A glutamate, negatively charged and set on a helix among leucine, isoleucine and valine neighbors, is the most distinctive residue of the site explored here. It belongs to the target, a YbaB/EbfC DNA-binding family protein from Streptosporangiaceae. The binder is a nanobody, whose variable loops are CDR1, CDR2 and CDR3.

Target sequence: MSVSTDDSDQLRSLSSWLEPEPELRGRVGAVERDPAPGTLGPVTEALQIALGSGGAVAALSGVVVAWLGSRPGDVTVKLVRGEDQIEVSAGRVRSLDAGKLVDLTAEIAKVLEDPDDR

Starting nanobody: QVQLVESGGGSVQAGGSLRLSCVASGDTLSIKNMGWFRQAPGKEREGVAALNVDTGLTYYADSVKGRFTVSLDNAKNTVYLQMNSLKPEDTALYYCAAAIEKVSKFLRPSEYDYWGQGTQVTVSA

Modelled complex:
């Protein structure tokens, strides 16, 4: 699956939150584009996450929600798995109480679960 | 009891953009989910885009990914559908829908309780 943001500079930060998770360790890769003329180094456009063993969706959902809650600005994360596409913003996450954050995290995980569970 | 009124439909050439609006009135505090559905002649009604009013989570049909954006203005009880890069295949009657219970499938019409009359979108080649 892929994870992207409307602020691509934030993807390195998100990657650093995902990679320590036991269910995600070694499963996070960067998708990069070639640098524009006159710039240094490649630009990260998205993260590719290998969810093939299952169970990692809940970890991913929790980390993404926590990461969004920690953002000082307004960034939107786009999560794409097969035909499923969902979006969630940092501003929205910061406006939610603890109960609604649990609901959001569970809802993301349910949407991104194996199609046989839909 | 909830009433939904769509607006913003019309005719546009392929590649163009339209913005649909749906104003909710009545018992709007009971609404948990809102969404956009469409029906072309001779086809079944299909979900386009929807959101959870409480969490803000949005969900999109594969056919509109990257082109359509659903959003909500709580102060105005209005849900919007921004449609970019329109194709002739997007030609349909577009309906706004609301559910008073949290839906399990965002784009399943049977989970939605209230419906608008629809607004026509026509995209010419």
């Amino acid at each position: 699956m892929s994870v992207s943001t409307d602020d691509s500079d934030q993807l390195r930060s998100l990657s650093s939150w995902l990679e320590p998770e036991p269910e995600l360790r070694g499963r996070v890769g960067a998708v990069e584009r070639d640098p524009a003329p006159g710039t240094l180094g490649p630009v990260t456009e998205a993260l590719q996450i290998a969810l093939g063993s299952g169970g990692a969706v809940a970890a991913l959902s929790g980390v993404v929600v926590a990461w969004l809650g920690s953002r000082p600005g307004d960034v939107t994360v786009k999560l794409v798995r097969g035909e499923d596409q969902i979006e969630v913003s940092a501003g929205r996450v910061r406006s939610l109480d603890a109960g609604k954050l649990v609901d959001l995290t569970a809802e993301i995980a349910k949407v991104l679960e194996d199609p046989d569970d839909r | 009891q909830v009433q939904l009124v769509e607006s913003g439909g019309g005719s546009v050439q392929a590649g163009g953009s339209l913005r649909l609006s749906c104003v909710a009135s009545g018992d709007t505090l009971s609404i948990k989910n809102m969404g956009w559905f469409r029906q072309a002649p001779g086809k079944e009604r299909e979900g386009v885009a929807a959101l959870n009013v409480d969490t803000g989570l949005t969900y999109y049909a594969d056919s509109v990914k990257g082109r359509f954006t659903v959003s909500l203005d709580n102060a105005k009880n209005t849900v919007y559908l921004q449609m970019n890069s329109l194709k002739p295949e997007d030609t349909a009657l577009y309906y706004c829908a609301a559910a008073i219970e949290k839906v399990s499938k965002f784009l399943r019409p049977s989970e939605y309780d209230y419906w608008g009359q629809g607004t026509q979108v026509t995209v010419s080649a």

Every structure here is computed, so each effect on binding is a prediction and not a measurement. Numbering runs sequentially along each chain and follows no antibody scheme.

Each mutant is built on and compared with the template, meaning the best design so far. The first template is the starting nanobody, which has no reliable modeled position on the target.

## Mutant 1: position 57

Problem: The binder's CDR2 takes phenylalanine in place of Leu57, which has no known partner on the target. What does a larger, aromatic side chain do?

Solution: The mutant ranks lower. Its placement remains uncertain, so contacts cannot explain the drop, and leucine stays.

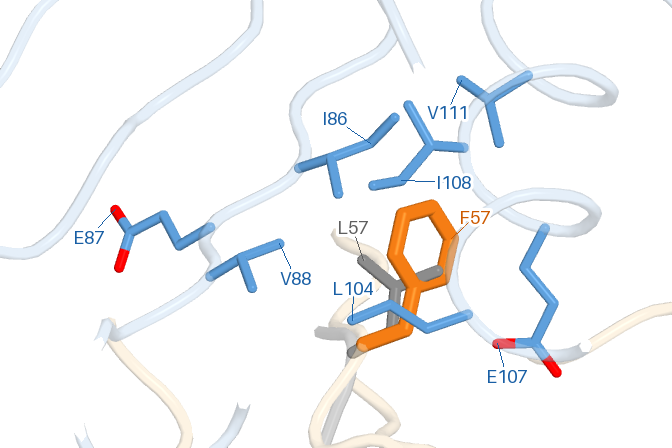
Phenylalanine in place of Leu57 with target Ile86, Leu104, Glu107 and Ile108, showing the old side chain in gray, the new one in orange and target residues in blue. In every panel, a dashed line is a polar contact in that particular model; the text goes by what most predictions agree on, which may be fewer bonds.

## Mutant 2: positions 54 and 102

Problem: The binder gets tryptophan in place of Asp54 in CDR2 and histidine in place of Lys102 in CDR3. Neither old residue has established contacts. How does trading two charges for rings fare?

Solution: Computed binding goes down. No dependable interface appears, and the two edits' effects cannot be separated.

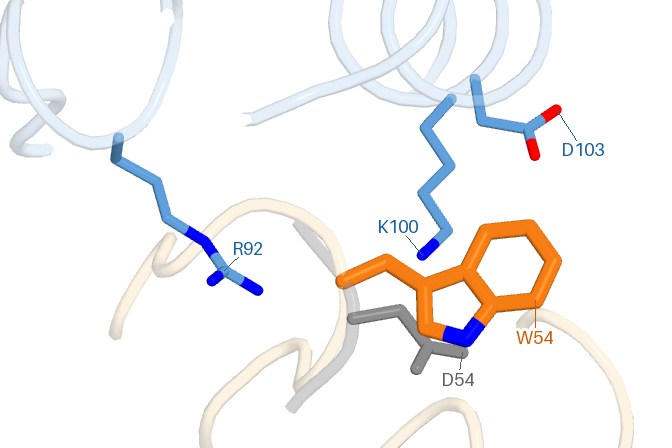
Tryptophan in place of Asp54, with target Arg92, Lys100 and Asp103.

## Mutant 3: position 102

Problem: What about tyrosine in place of the binder's Lys102, as a single edit? The lysine's partners are still unknown.

Solution: This edit is predicted to be harmful, and the binder remains unsettled. A positive charge may be useful against this acid-rich site, though no contacts confirm it.

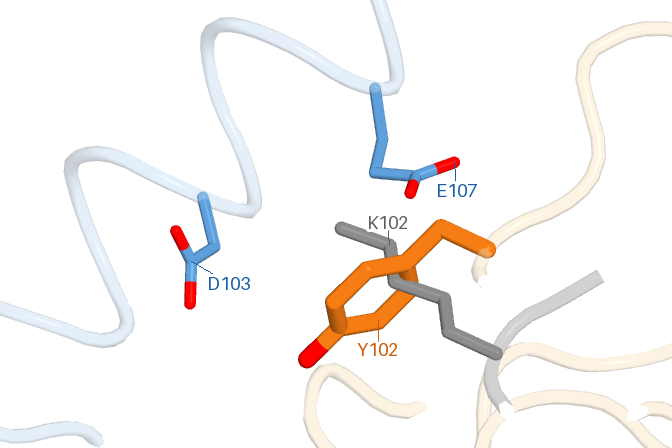
Tyrosine in place of Lys102, with target Asp103 and Glu107.

## Mutant 4: position 102

Problem: Isoleucine in place of the same lysine offers a branched hydrocarbon. Does that suit the binder better?

Solution: It ranks lower, with no trustworthy arrangement to inspect. Both single replacements remove the charge, which may be their shared cost. Lys102 stays.

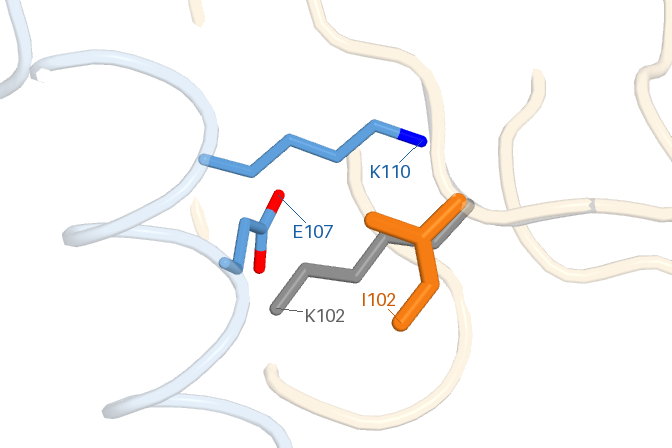
Isoleucine in place of Lys102, with target Glu107 and Lys110 and the old binder laid onto the new pose.

## Mutant 5: position 105

Problem: Arginine in place of the binder's Lys105, a CDR3 residue without defined contacts, spreads the positive charge over a broader group. Does the shape matter?

Solution: The mutant is predicted to bind more weakly. Charge alone does not seem to settle the choice, but the uncertain structure offers no explanation.

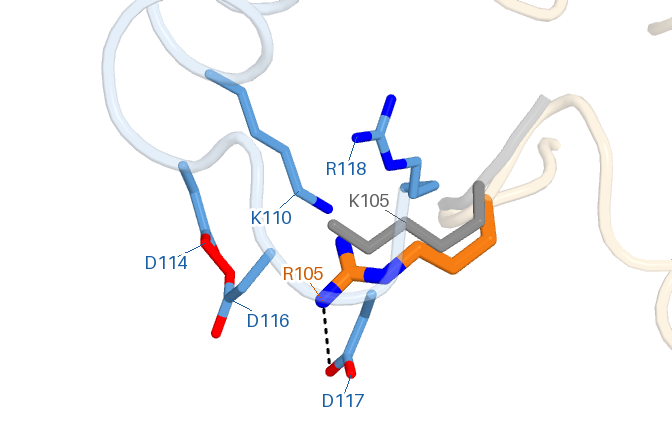
Arginine in place of Lys105, with target Asp114, Asp116 and Asp117.

## Mutant 6: positions 52 and 54

Problem: The binder's CDR2 receives glutamate in place of Asn52 and asparagine in place of Asp54, neither of which has an assigned partner. What comes of moving the negative charge along the loop?

Solution: The pair is predicted to diminish binding. The fit stays unresolved, and neither edit can be blamed individually.

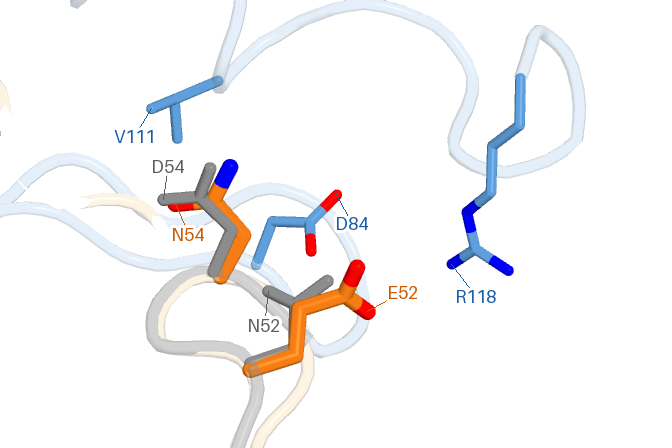
Glutamate in place of Asn52 and asparagine in place of Asp54, with target Asp84, Val111 and Arg118 and the old binder laid onto the new pose.

## Mutant 7: position 54

Problem: Methionine in place of the binder's Asp54 swaps a short acid, its contacts unknown, for a flexible nonpolar chain. Which is preferred?

Solution: The methionine version ranks lower, again without a credible interface to show why. Aspartate remains.

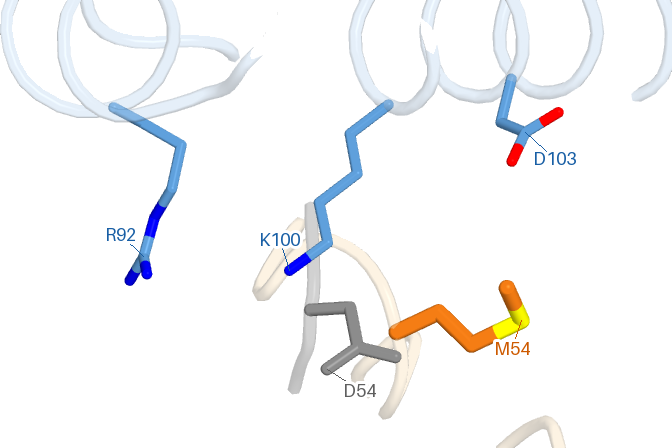
Methionine in place of Asp54, with target Arg92, Lys100 and Asp103.

## Mutant 8: position 106

Problem: The binder's Phe106, in CDR3, has no established contact either. What happens with asparagine in place of this ring?

Solution: Computed binding falls, and the placement is still doubtful. Losing nonpolar surface is a possible cause, so the template keeps its phenylalanine.

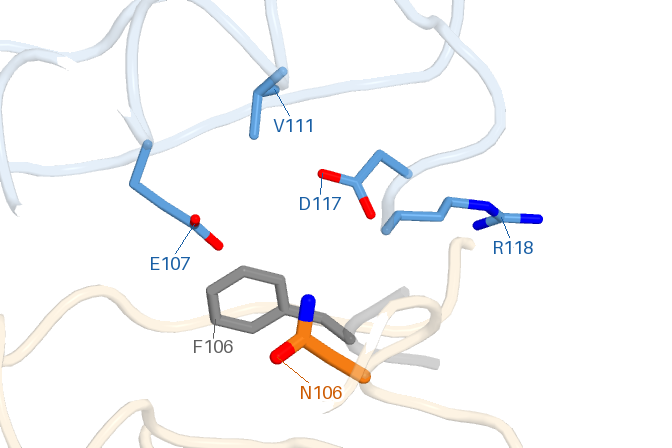
Asparagine in place of Phe106, with target Glu107 and Val111.

## Mutant 9: position 52

Problem: Serine in place of the binder's Asn52, whose partners are undefined, keeps the position polar but shortens it. How much can that matter?

Solution: The edit is predicted to boost binding greatly, and this mutant becomes the template. The binder now takes a well-defined position, with Ser52 hydrogen-bonded to the target's helical glutamate, Glu107. A compact hydroxyl probably reaches the carboxylate while letting CDR2 sit close.

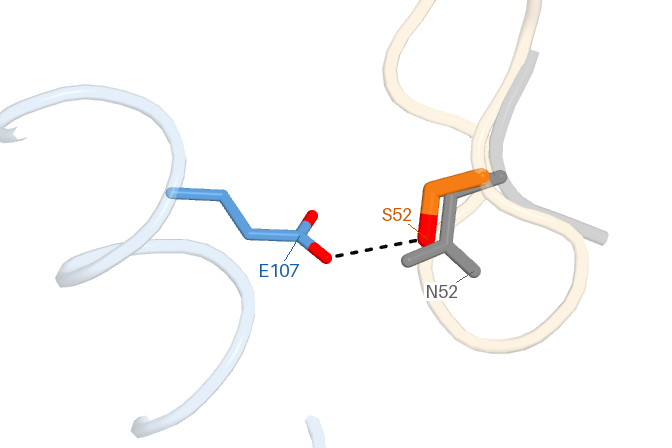
Serine in place of Asn52, with target Glu107.

## Mutant 10: positions 56 and 104

Problem: The binder gains tyrosine in place of Gly56 in CDR2 and phenylalanine in place of Ser104 in CDR3. The glycine only grazes target Arg92, and the serine only grazes target Lys110. Is there room for two rings?

Solution: The mutant ranks higher, and both edits enter the template. Tyr56 rests against target Arg92 and Leu96, and Phe104 against target Glu107 and Lys110. Long charged side chains have hydrocarbon stems that rings can cover, which may outweigh the loss of a salt bridge between binder Lys102 and target Asp103. This result alone cannot divide the credit.

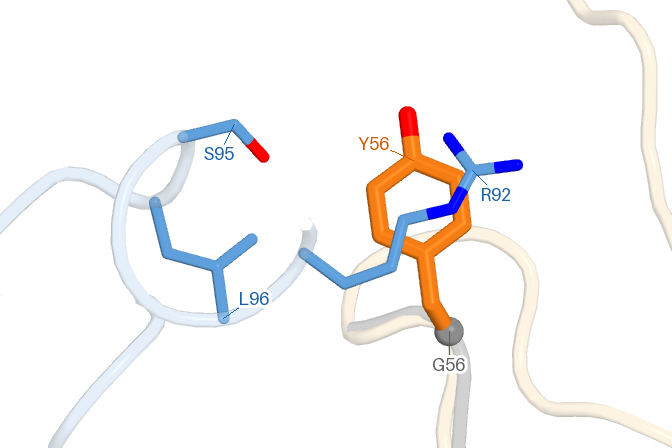
Tyrosine in place of Gly56, with target Arg92, Ser95 and Leu96.

## Mutant 11: position 59

Problem: The binder's Tyr59, in CDR2, hydrogen-bonds to target Asp84 and lies against that residue, Ile86 and Val111. What does phenylalanine in place of Tyr59 do?

Solution: The edit is predicted to be harmful. The ring keeps the same neighbors but loses the hydrogen bond, so the hydroxyl is the likely reason to retain tyrosine.

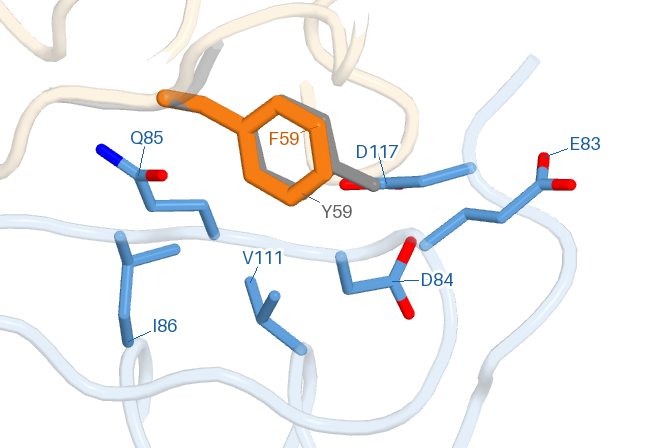
Phenylalanine in place of Tyr59, with target Asp84, Ile86 and Val111.

## Mutant 12: position 58

Problem: The binder's Thr58, in CDR2, hydrogen-bonds to the backbone of target Glu87, a strand residue, through both its own backbone and its side chain. How does lysine in place of Thr58 compare?

Solution: Computed binding is about the same, and the template is unchanged. The backbone pairing survives, while contact along Glu87 replaces the side-chain hydrogen bond, perhaps an even trade. No salt bridge appears despite the opposite charges.

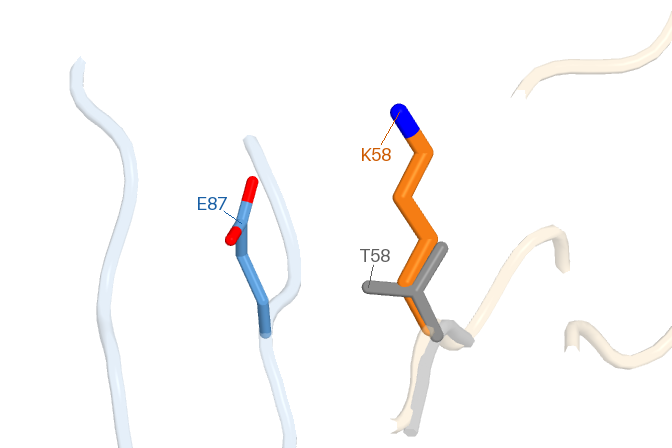
Lysine in place of Thr58, with target Glu87.

## Mutant 13: position 33

Problem: The binder's Asn33, in CDR1, makes no consistent contact with the target. What follows from the longer reach of tyrosine in place of Asn33?

Solution: The mutant ranks far lower and is set aside. Tyr33 does hydrogen-bond to target Glu107, but binder Phe104 loses its contact with that glutamate, and binder Lys102 shifts its salt bridge from Glu107 to target Asp103. The new ring seems to displace more valuable partners.

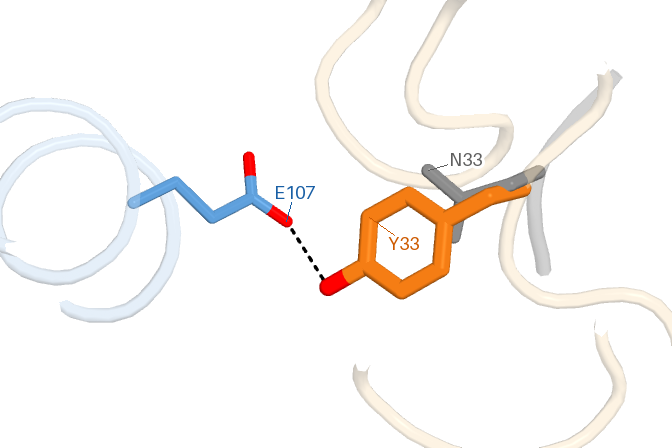
Tyrosine in place of Asn33, with target Glu107.

## Mutant 14: position 56

Problem: Glycine in place of the binder's Tyr56 removes the ring lying against target Arg92 and Leu96, while Phe104 remains. What is the effect?

Solution: Computed binding goes down. Glycine scarcely reaches Arg92, and binder Lys105 also loses contact with target Asp117. This isolates a contribution from Tyr56, probably through the surface it covers, and the tyrosine stays. Phe104's own share remains unknown.

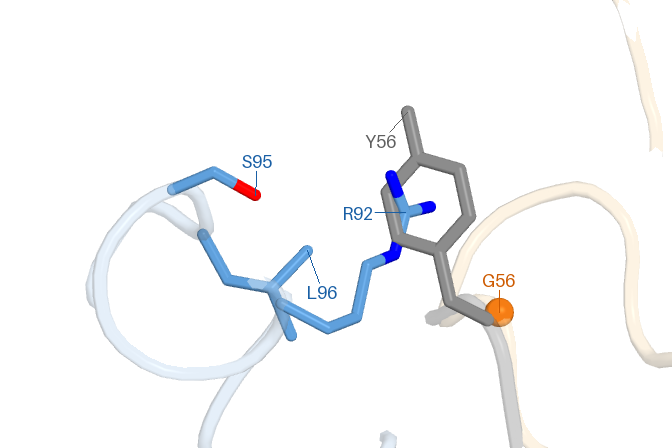
Glycine in place of Tyr56, with target Arg92, Ser95 and Leu96.

## Mutant 15: position 55

Problem: The binder's Thr55, in CDR2, nestles against target Asp103, Leu104 and Glu107 and hydrogen-bonds to the last. Isoleucine in place of Thr55 keeps the branching but is larger and lacks a hydroxyl. How does it fare?

Solution: The mutant is predicted to bind much more weakly, and it no longer has a reliable position on the target. The missing hydrogen bond, the extra bulk or both may be responsible.

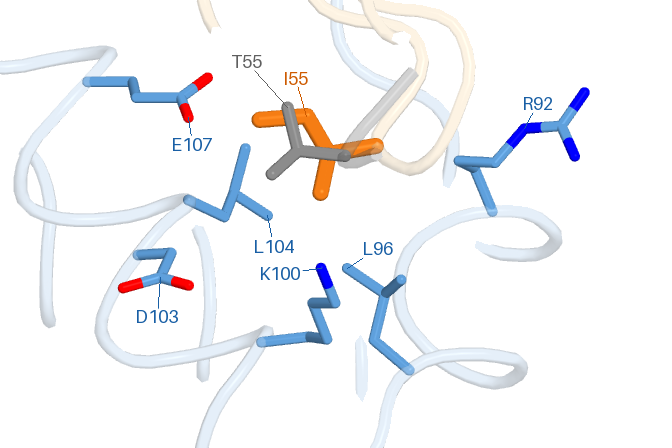
Isoleucine in place of Thr55, with target Asp103, Leu104 and Glu107.

## Mutant 16: position 55

Problem: Asparagine in place of the binder's Thr55 puts a different hydrogen-bond donor at the same spot on the target helix. Can an amide serve?

Solution: This edit is predicted to diminish binding sharply, and the interface again becomes uncertain. With both a polar and a nonpolar replacement faring badly, the position appears to need threonine's particular size and hydroxyl geometry.

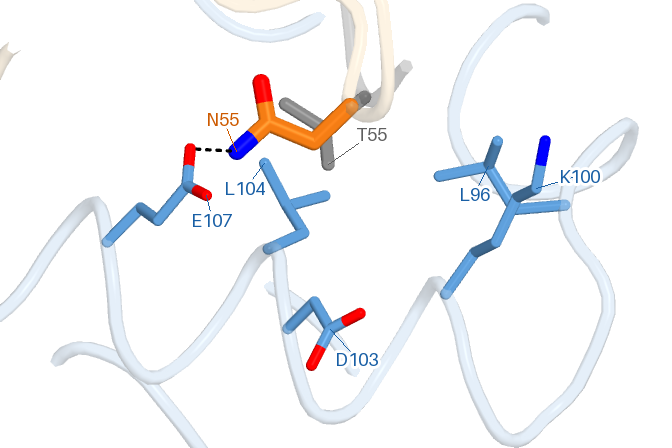
Asparagine in place of Thr55, with target Asp103, Leu104 and Glu107.

## Mutant 17: position 58

Problem: Leucine in place of the binder's Thr58 removes the hydroxyl that bonds to the backbone of target Glu87. What does a nonpolar side chain do here?

Solution: The edit is predicted to be helpful and is kept. Leu58 preserves the backbone pairing and lies against Glu87. Lysine makes the same kinds of contact without a gain, so contacts alone do not explain the difference. Leucine's less flexible chain may cover the glutamate's stem more efficiently.

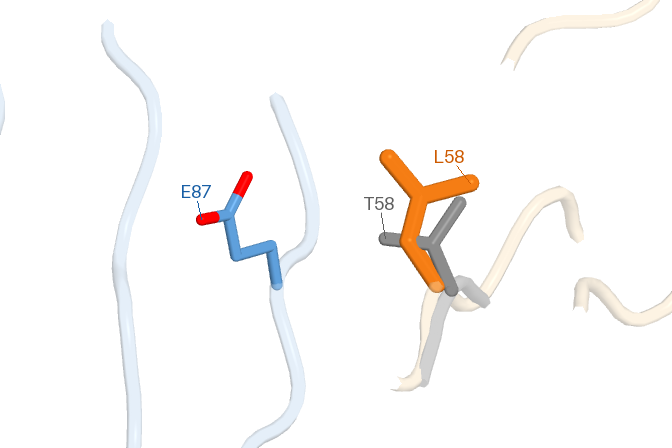
Leucine in place of Thr58, with target Glu87.

## The resulting design

The best design overall carries Ser52, Tyr56, Leu58 and Phe104. It ranks far higher than the starting nanobody, and its predicted interface is well defined.

Final nanobody: QVQLVESGGGSVQAGGSLRLSCVASGDTLSIKNMGWFRQAPGKEREGVAALSVDTYLLYYADSVKGRFTVSLDNAKNTVYLQMNSLKPEDTALYYCAAAIEKVFKFLRPSEYDYWGQGTQVTVSA

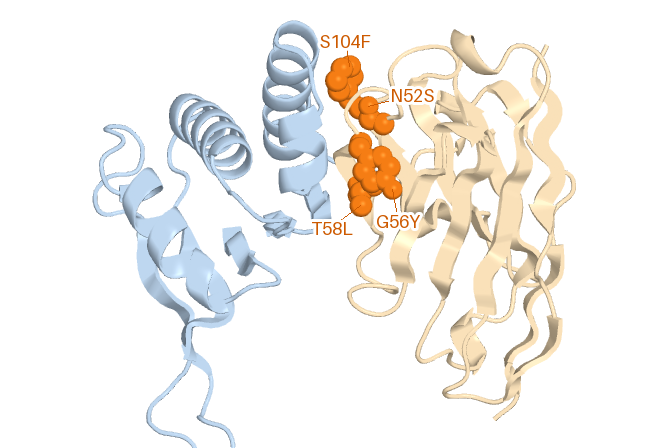
The whole final complex, with the target in pale blue, the binder in pale orange and the side chains that differ from the start as orange spheres.

## What this target wants

The predictions favor a binder organized around target Glu107. Small hydroxyl side chains, binder Ser52 and Thr55, hydrogen-bond to it, while binder Lys102 supplies a salt bridge.

They also favor laying CDR2 and the adjoining framework along the target's strand. The backbones of binder Leu58 and Tyr60 pair with target Glu87 and Gln85, and binder Lys65 leans on Gln85. Leucine is the preferred side chain of those tried at position 58, and position 59 favors tyrosine, whose hydroxyl reaches target Asp84.

Nonpolar and aromatic side chains complete the modeled interface. Binder Leu57 sits among target Ile86, Leu104, Glu107 and Ile108. The binder's Tyr56 covers target Arg92, its Phe104 meets Glu107 and Lys110, and its Phe106 touches Val111.

The predictions argue against replacing binder Thr55 with isoleucine or asparagine, removing Tyr59's hydroxyl or Tyr56's ring, and adding a bulky residue like tyrosine at position 33, where a new hydrogen bond comes at the expense of Glu107's existing partners.